# Mutating a minibinder against eukaryotic translation initiation factor 1

The target is eukaryotic translation initiation factor 1 from Dictyostelia.

Target sequence: MSSIQNLNSADPFAEDSNLGGDSGISYVHIRIFQRSGRKAVTTVEGLPPKIDLKKILKHLKKSLNCNGNIVEEENLGMIIKLQGDKRKEIALFLIEEKISQKPSIKIHGF

Starting minibinder sequence: DYYIEEFIDKMLDKYYDEIKKYGDKSTIKKLVSILRKALKAEDEDEVYDYSDEFYDVFYELDEDIDIDPEEVYDFMLEHWKKYKENQ

This is the structural model for those sequences.
Amino acid sequence: MSSIQNLNSADPFAEDSNLGGDSGISYVHIRIFQRSGRKAVTTVEGLPPKIDLKKILKHLKKSLNCNGNIVEEENLGMIIKLQGDKRKEIALFLIEEKISQKPSIKIHGF
Amino acid sequence: DYYIEEFIDKMLDKYYDEIKKYGDKSTIKKLVSILRKALKAEDEDEVYDYSDEFYDVFYELDEDIDIDPEEVYDFMLEHWKKYKENQ
């Protein structure tokens, strides 16, 4: 873990749990990826397994007026993808709906 | 243009099941119109907007549509790049 500590790579918020959650804490990771010059995608990974991801996706697409889908990623499982930078909106939704708690949410990127 | 017609055919083939399930002549005309515009886009942001427009044709018909809008963009972008290389 010591080498991971000094690898706040290019992202000062990046504690990624890439060595796994050895303390038993499971995090929800909200990330942003650039797709083109002004277009981005927000991803959500690590939601509790009992959560109905299709219901969440349907709600977020309507409430945030954006498109999205659920995809399966090797080693990450099922991920929600939403068009645009929706990091703050998604985090607030997860907290307000009691799906996750603020200390368990990691927001990455700019 | 041969590239434009090939692109349209490939896009319609890729989403054949969805088109067969939901498509009527008006829907297919919308899809083809969007695809012709997409290859003439000036940059990737415009391609992304057209891919969104294409996806929305299906989403308006079925809000539970099982199409990944980012996959639509990726496929459309691939052909747009090829088209621009040949201009």

All structures and outcomes described here are computed predictions, and none has been measured.

## Tyr48Phe and Asp66Asn

Introducing Tyr48Phe and Asp66Asn into the starting binder is predicted to weaken binding greatly. Tyr48, in helix 3, rests against target Arg35 and Lys39 and hydrogen-bonds to target Gln83, while the loop residue Asp66 only grazes target Asn69. The mutant gives up a hydroxyl and a negative charge, but it cannot be placed reliably on the target, so the cause is unclear. The starting design stays.

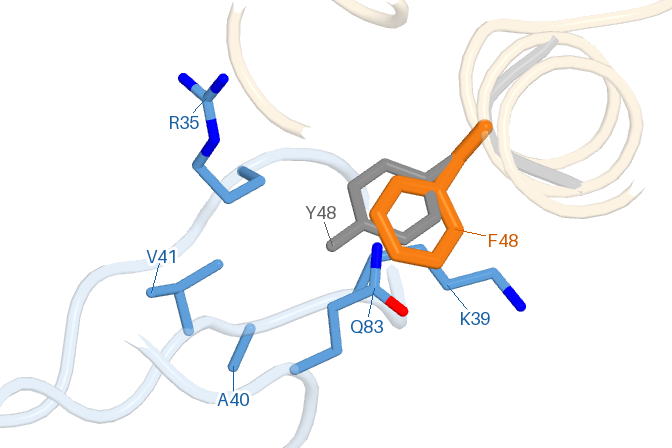
Tyr48Phe, with the mutant overlaid on the earlier design's pose, showing the old side chain in gray, the new in orange, and target residues including Arg35, Lys39 and Gln83 in blue. Here and below, any dashes link polar atoms that lie close in one sampled model; the text goes by what most predictions agree on, which may be fewer bonds.

## Tyr48Phe, Tyr55Ala and Pro69Phe

With Tyr48Phe, Tyr55Ala and Pro69Phe, the modelled interface improves. In helix 4, Pro69 touches only target Asn67 and Gly68, whereas Phe69 also reaches the target's strand residues Val41, Lys81, Leu82 and Gln83. Phe48 loses its hydrogen bond but picks up target Val41, and Ala55, in helix 3, gives up a hydrogen bond to target Lys61.

Two rings meeting at one valine plausibly bury enough surface to repay the lost bonds, although no single mutation can be credited here. All three are carried forward.

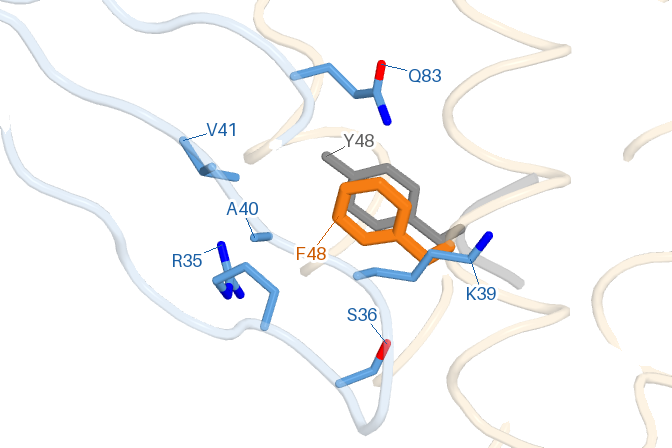
Tyr48Phe beside target Arg35, Lys39, Val41 and Gln83.

## Asp45Tyr, Phe48Leu and Asp68Gln

The combination of Asp45Tyr, Phe48Leu and Asp68Gln is computed to be highly unfavorable and is dropped. In the best design so far, Asp45 in helix 3 hydrogen-bonds to target Ser36 and the backbone of target Gly37 and Arg38, and the loop residue Asp68 pairs with target Lys81. The mutant removes both carboxylates and the ring at position 48, and it yields no dependable complex to inspect.

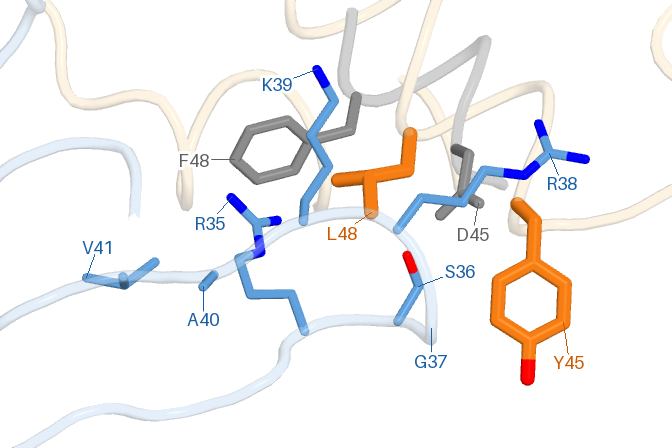
Phe48Leu and Asp45Tyr with the target segment from Arg35 to Val41.

## Asp45Lys and Asp66Pro

Asp45Lys with Asp66Pro brings a large predicted loss, and neither is kept. Lysine puts a positive charge where aspartate lay against target Arg38 and Lys39. Proline restricts the binder's loop and cannot make Asp66's salt bridge to target Lys61. Charge repulsion and loop strain are both possible, but the mutant's placement is too uncertain to tell.

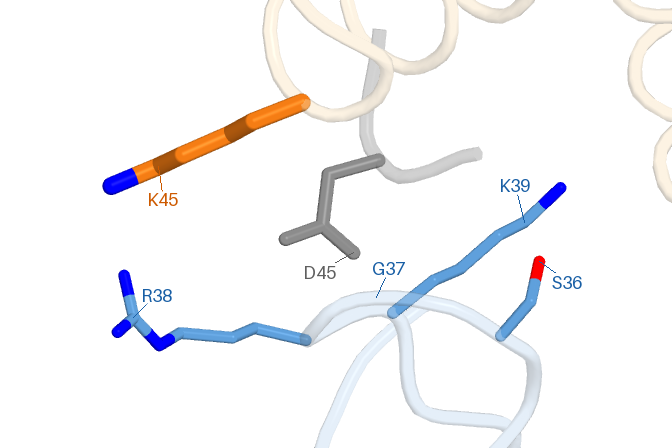
Asp45Lys next to target Ser36, Gly37, Arg38 and Lys39.

## Glu18Leu

Glu18Leu is predicted to strengthen binding and joins the best design so far. Position 18 lies in helix 1, where neither side chain makes a lasting contact with the target. Elsewhere, binder Asp66 loses its salt bridge to target Lys61, so the contacts do not explain the gain. Leucine may help the binder's own fold, but that is conjecture.

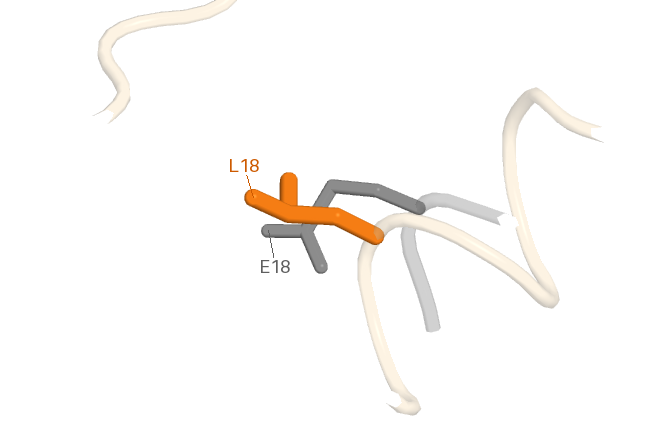
Glu18Leu, with no target residue near enough to be drawn.

## Asp66Asn and Phe69Pro

A mutant carrying Asp66Asn and Phe69Pro is much less likely to bind, by the model, and is set aside. Proline touches only target Asn69, abandoning the broad patch that phenylalanine covers. Asn66 gains a hydrogen bond to the backbone of target Ile70, and binder Tyr59 shifts from target Lys61 to target Asn67 and Gly68. The missing ring is a likely cause, though Asp66Asn may contribute.

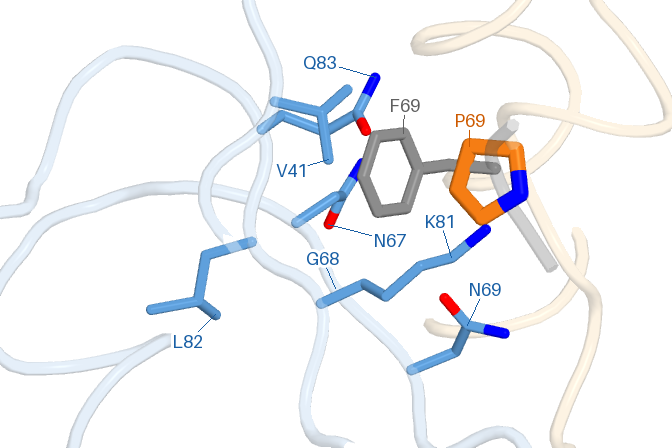
Phe69Pro among target Val41, Asn67, Asn69, Lys81 and Gln83.

## Tyr59Asn

Tyr59Asn leaves predicted binding essentially unchanged. In helix 3, the tyrosine leans on target Lys61, while the smaller asparagine hydrogen-bonds to that lysine and to target Asn67. The polar contacts appear to be a roughly even exchange for the ring's packing, and the best design so far retains Tyr59.

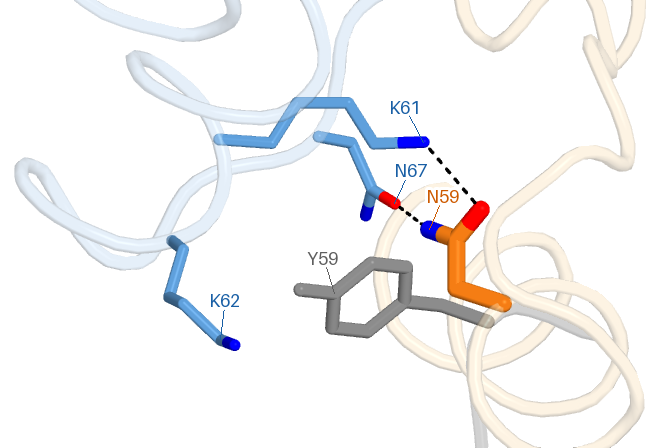
Tyr59Asn near target Lys61, Lys62 and Asn67.

## Asp56Ser and Tyr59Asn

Pairing Asp56Ser with Tyr59Asn gives a predicted gain, and both are carried forward. Ser56, in helix 3, preserves aspartate's hydrogen bond to target Asn67, and Asn59 hydrogen-bonds to target Lys61. Binder Asp66 also settles against that lysine and recovers its salt bridge.

Since Tyr59Asn alone is neutral, the serine appears to make the difference, at least alongside Asn59. A neutral hydroxyl may satisfy the target's uncharged amide at a lower cost in shed water than a carboxylate does.

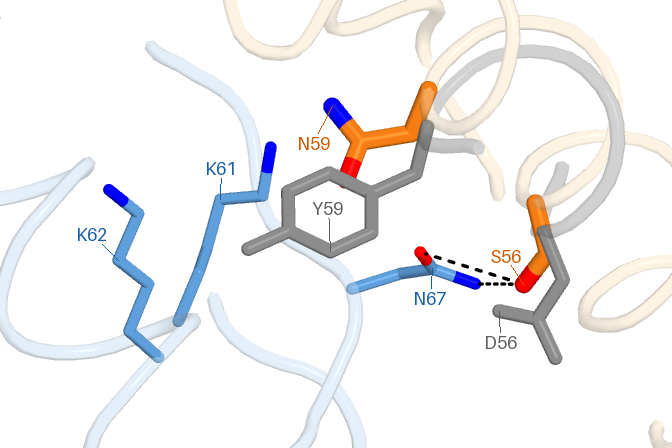
Tyr59Asn and Asp56Ser with target Lys61, Lys62 and Asn67.

## Phe48Trp and Phe69Gln

The modelled interface deteriorates with Phe48Trp and Phe69Gln, so both phenylalanines stay. Trp48 reaches the same target residues as Phe48, but Gln69 merely brushes target Asn67 and Gln83. Binder Asp45 also loses a salt bridge to target Arg38. The contacts suggest that a flexible polar chain replaces the ring at position 69 poorly, without clearing the bulkier tryptophan.

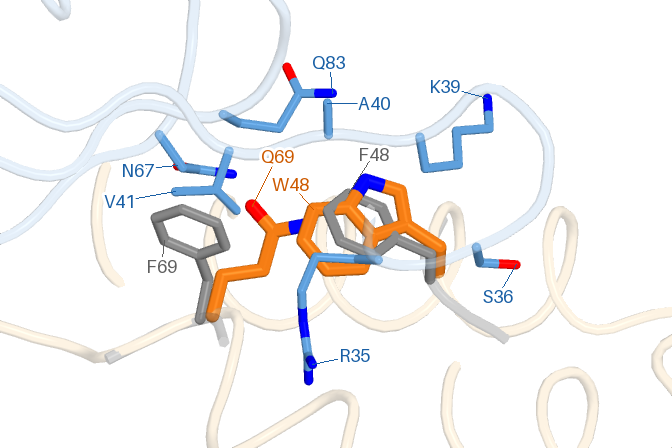
Phe48Trp and Phe69Gln with target Arg35, Lys39, Val41, Asn67 and Gln83.

## Ala55Gly and Asp68Leu

Together, Ala55Gly and Asp68Leu are predicted to weaken binding sharply, and they are discarded. Leu68 still lies against target Asn69 but has no charge to pair with target Lys81. Position 55 hardly meets target Asn67 before or after, yet glycine may loosen helix 3, and neighboring Ser56 does lose its hydrogen bond to that residue. Either mutation could be responsible.

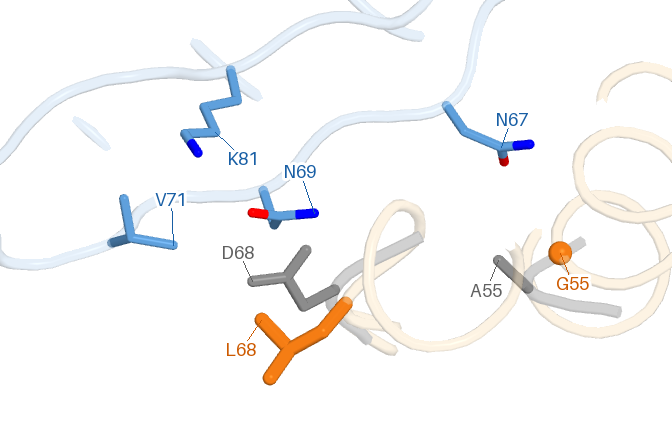
Asp68Leu and Ala55Gly with target Asn67, Asn69, Val71 and Lys81.

## Asp66Asn and Glu70Val

Asp66Asn plus Glu70Val is computed to be unfavorable and is not retained. Asn66 trades the salt bridge with target Lys61 for a hydrogen bond to the backbone of target Ile70. In helix 4, Val70 touches target Val41 but forfeits glutamate's salt bridges to target Arg35 and Lys81. On this basic surface, the neutral contacts seem not to repay the lost charge pairs.

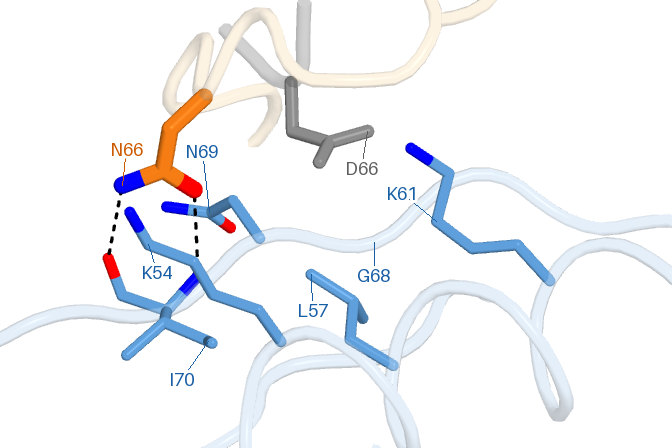
Asp66Asn near target Leu57, Lys61, Asn69 and Ile70.

## Asp66Trp

On its own, Asp66Trp produces a predicted loss. Tryptophan lies against target Leu57, Asn69 and Ile70, but both the packing and the salt bridge with target Lys61 disappear. Because nothing else is mutated, this suggests that a small acidic residue suits the binder's loop better than a large aromatic one. Asp66 stays.

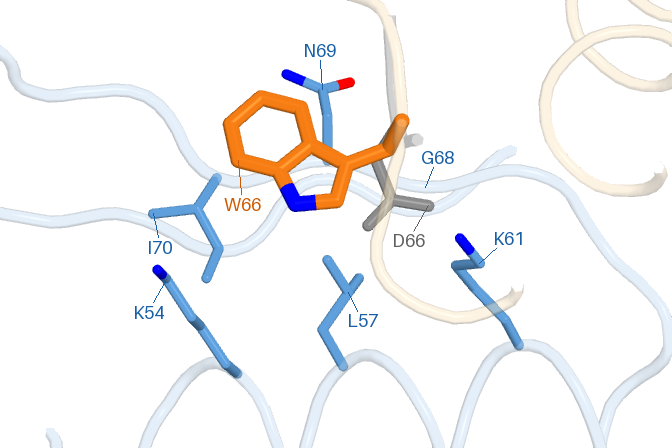
Asp66Trp beside target Leu57, Lys61, Asn69 and Ile70.

## Phe69Val

Phe69Val makes the design less likely to bind, by the model, and is rejected. Valine is hydrophobic but short, reaching only target Asn67 and Gln83. Binder Phe48 also loses contact with target Val41 and Gln83. This single mutation isolates the value of Phe69, whose size apparently lets it span the target's strands and support the packing of the other ring.

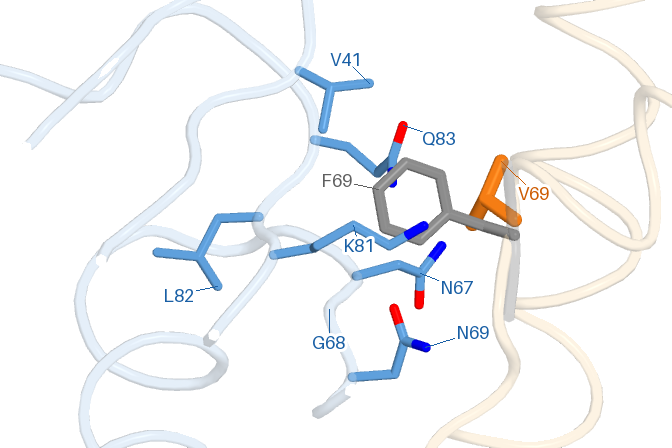
Phe69Val among target Val41, Asn67, Lys81, Leu82 and Gln83.

## Asp45Leu, Ser56Gln and Asp68Ala

A large predicted loss follows from Asp45Leu, Ser56Gln and Asp68Ala, and none is kept. Leu45 touches target Lys39 but cannot reproduce aspartate's hydrogen bonds to the target loop or its salt bridge to target Arg38. Gln56 meets target Asn67 without a hydrogen bond, and Ala68 cannot pair with target Lys81. Polar interactions vanish at every mutated site, so the cost cannot be assigned to one.

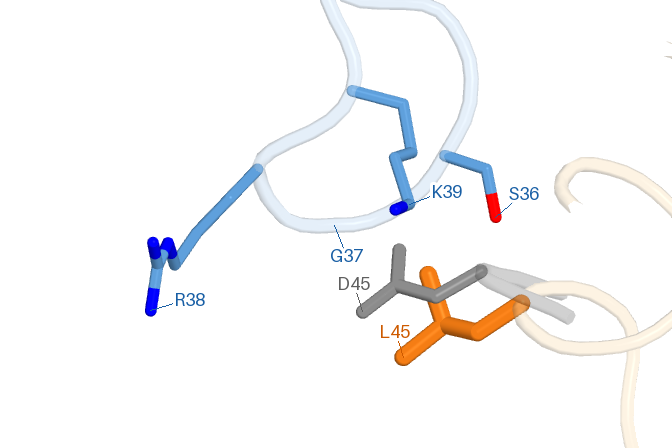
Asp45Leu at the target loop from Ser36 to Lys39.

## Ala55Leu, Phe69Thr and Tyr73Gln

With Ala55Leu, Phe69Thr and Tyr73Gln, the modelled interface deteriorates severely, and the best design so far stands. Leu55 rests on target Asn67, while Thr69 hydrogen-bonds to target Asn69 and Gln83. In helix 4, Gln73 hydrogen-bonds to target Arg35 and Gln83 but lacks tyrosine's packing on the arginine. Binder Phe48 again parts from target Val41 and Gln83. The new hydrogen bonds probably cannot make up for so much lost aromatic packing.

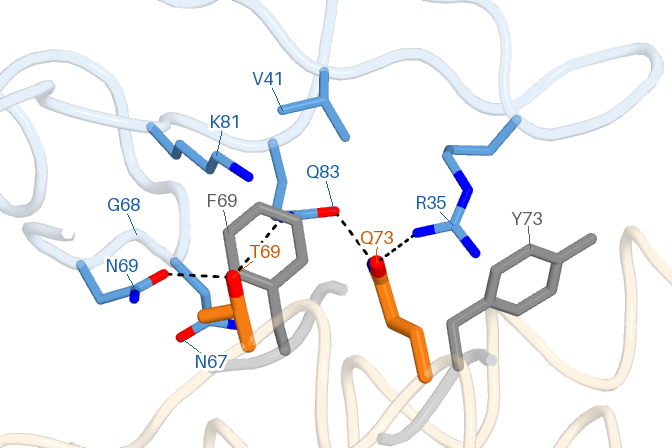
Phe69Thr and Tyr73Gln with target Arg35, Val41, Asn69 and Gln83.

## Asp45Trp, Asn59Tyr and Asp74Trp

The mutant combining Asp45Trp, Asn59Tyr and Asp74Trp is computed to be strongly unfavorable and is dropped. Bulky rings replace the carboxylate that holds the target loop, the amide that bonds to target Lys61, and Asp74 in helix 4, which pairs with target Arg35. No trustworthy bound arrangement emerges, so crowding and lost charge are only possible explanations.

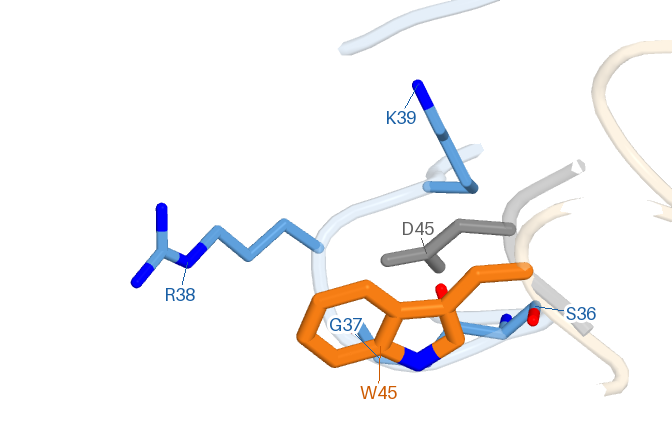
Asp45Trp alongside target Ser36, Gly37, Arg38 and Lys39.

## Ser56Asp and Asp66Asn

Ser56Asp and Asp66Asn are predicted to weaken binding and are not adopted. Asp56 still hydrogen-bonds to target Asn67, Asn66 again exchanges target Lys61 for the backbone of target Ile70, and binder Asp64 loses its salt bridge to target Lys58. The binder's net charge is unchanged, which suggests that the placement of a carboxylate matters in its own right.

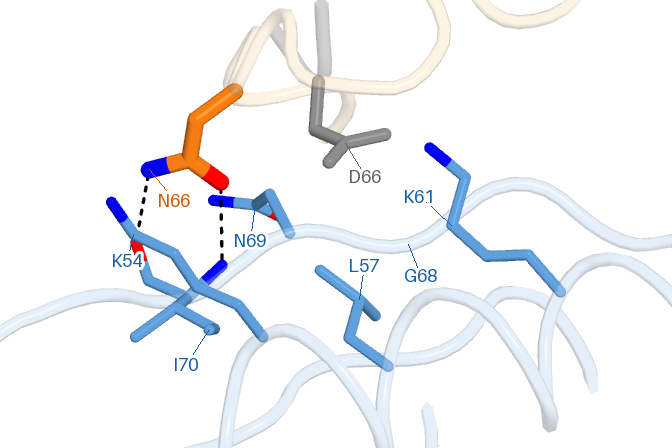
Asp66Asn with target Leu57, Lys61, Asn69 and Ile70.

## Phe48Tyr, Asp66Asn and Glu70Val

By the model, Phe48Tyr, Asp66Asn and Glu70Val leave the design far less likely to bind, and they are discarded. Tyr48 hydrogen-bonds to the backbone of target Ala40 but no longer touches target Val41. Positions 66 and 70 lose their salt bridges as before, and now binder Asp68 loses its bridge to target Lys81 too. The loss is larger than with Asp66Asn and Glu70Val alone, so the added hydroxyl seems costly in this setting.

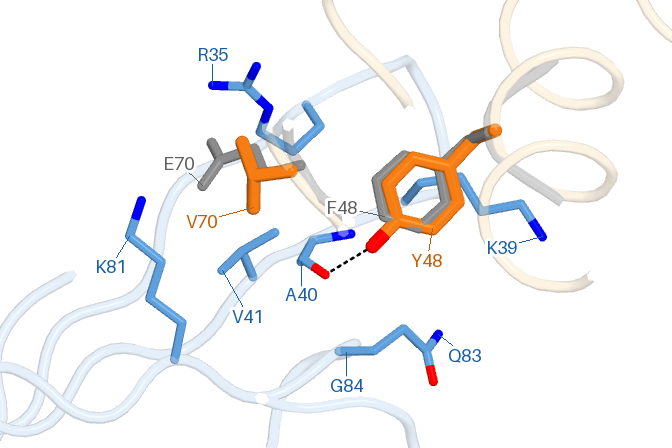
Phe48Tyr and Glu70Val with target Arg35, Ala40, Val41, Lys81 and Gln83.

## Asp49Asn and Tyr73Phe

The outcome of Asp49Asn with Tyr73Phe is a predicted loss, and neither is carried forward. In helix 3, Asn49 reduces a salt bridge with target Lys39 to a hydrogen bond. Phe73 still lies against target Arg35 but lacks the hydroxyl that bonded to its backbone. Both mutations preserve shape while removing polar chemistry, and either may account for the result.

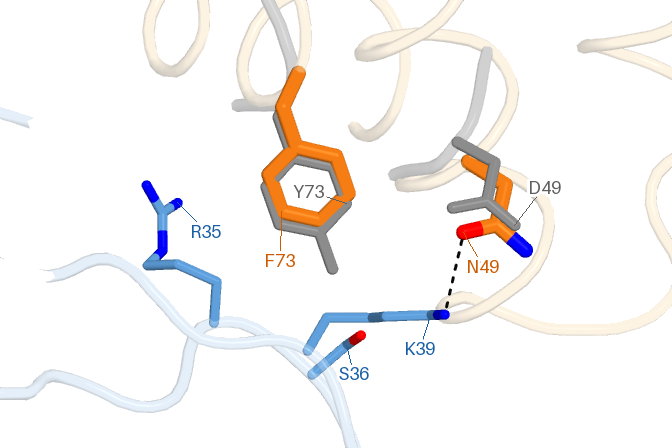
Tyr73Phe and Asp49Asn near target Arg35, Ser36 and Lys39.

## The final design and what the target favors

The best design overall carries Glu18Leu, Tyr48Phe, Tyr55Ala, Asp56Ser, Tyr59Asn and Pro69Phe. It is predicted to bind far better than the starting design, and its interface is modelled with confidence.

Final sequence: DYYIEEFIDKMLDKYYDLIKKYGDKSTIKKLVSILRKALKAEDEDEVFDYSDEFASVFNELDEDIDIDFEEVYDFMLEHWKKYKENQ

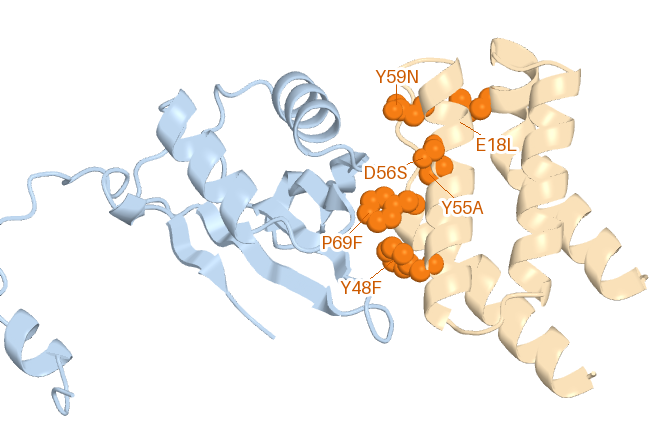
The whole final complex, with the target in pale blue, the binder in pale orange, and side chains that differ from the start as orange spheres.

The predictions favor an aromatic center surrounded by acidic side chains. Binder Phe69 has the clearest support, covering the target's strands at Val41 and Lys81 to Gln83, and every smaller replacement tried fares worse. Phe48 shares this patch, while Tyr73 offers target Arg35 both a ring and a hydroxyl.

Around that center, the favored design pairs carboxylates with the target's basic residues: Asp45 with target Arg38 and its loop, Asp49 with target Lys39, Glu63 and Asp64 with target Lys58, Asp66 with target Lys61, Asp68 and Glu70 with target Lys81, and Glu70 and Asp74 with target Arg35. Of these, only Asp66 is tested alone, although every mutant that replaces Asp45 or Asp68 suffers a large predicted loss. Small neutral hydrogen-bonding residues are favored together at binder positions 56 and 59, and leucine at position 18 helps for reasons the contacts do not reveal.

The predictions argue against shrinking the ring at position 69, replacing the paired carboxylates with neutral, bulky or positive side chains, and assuming that a new hydrogen bond will repay lost packing or a lost salt bridge.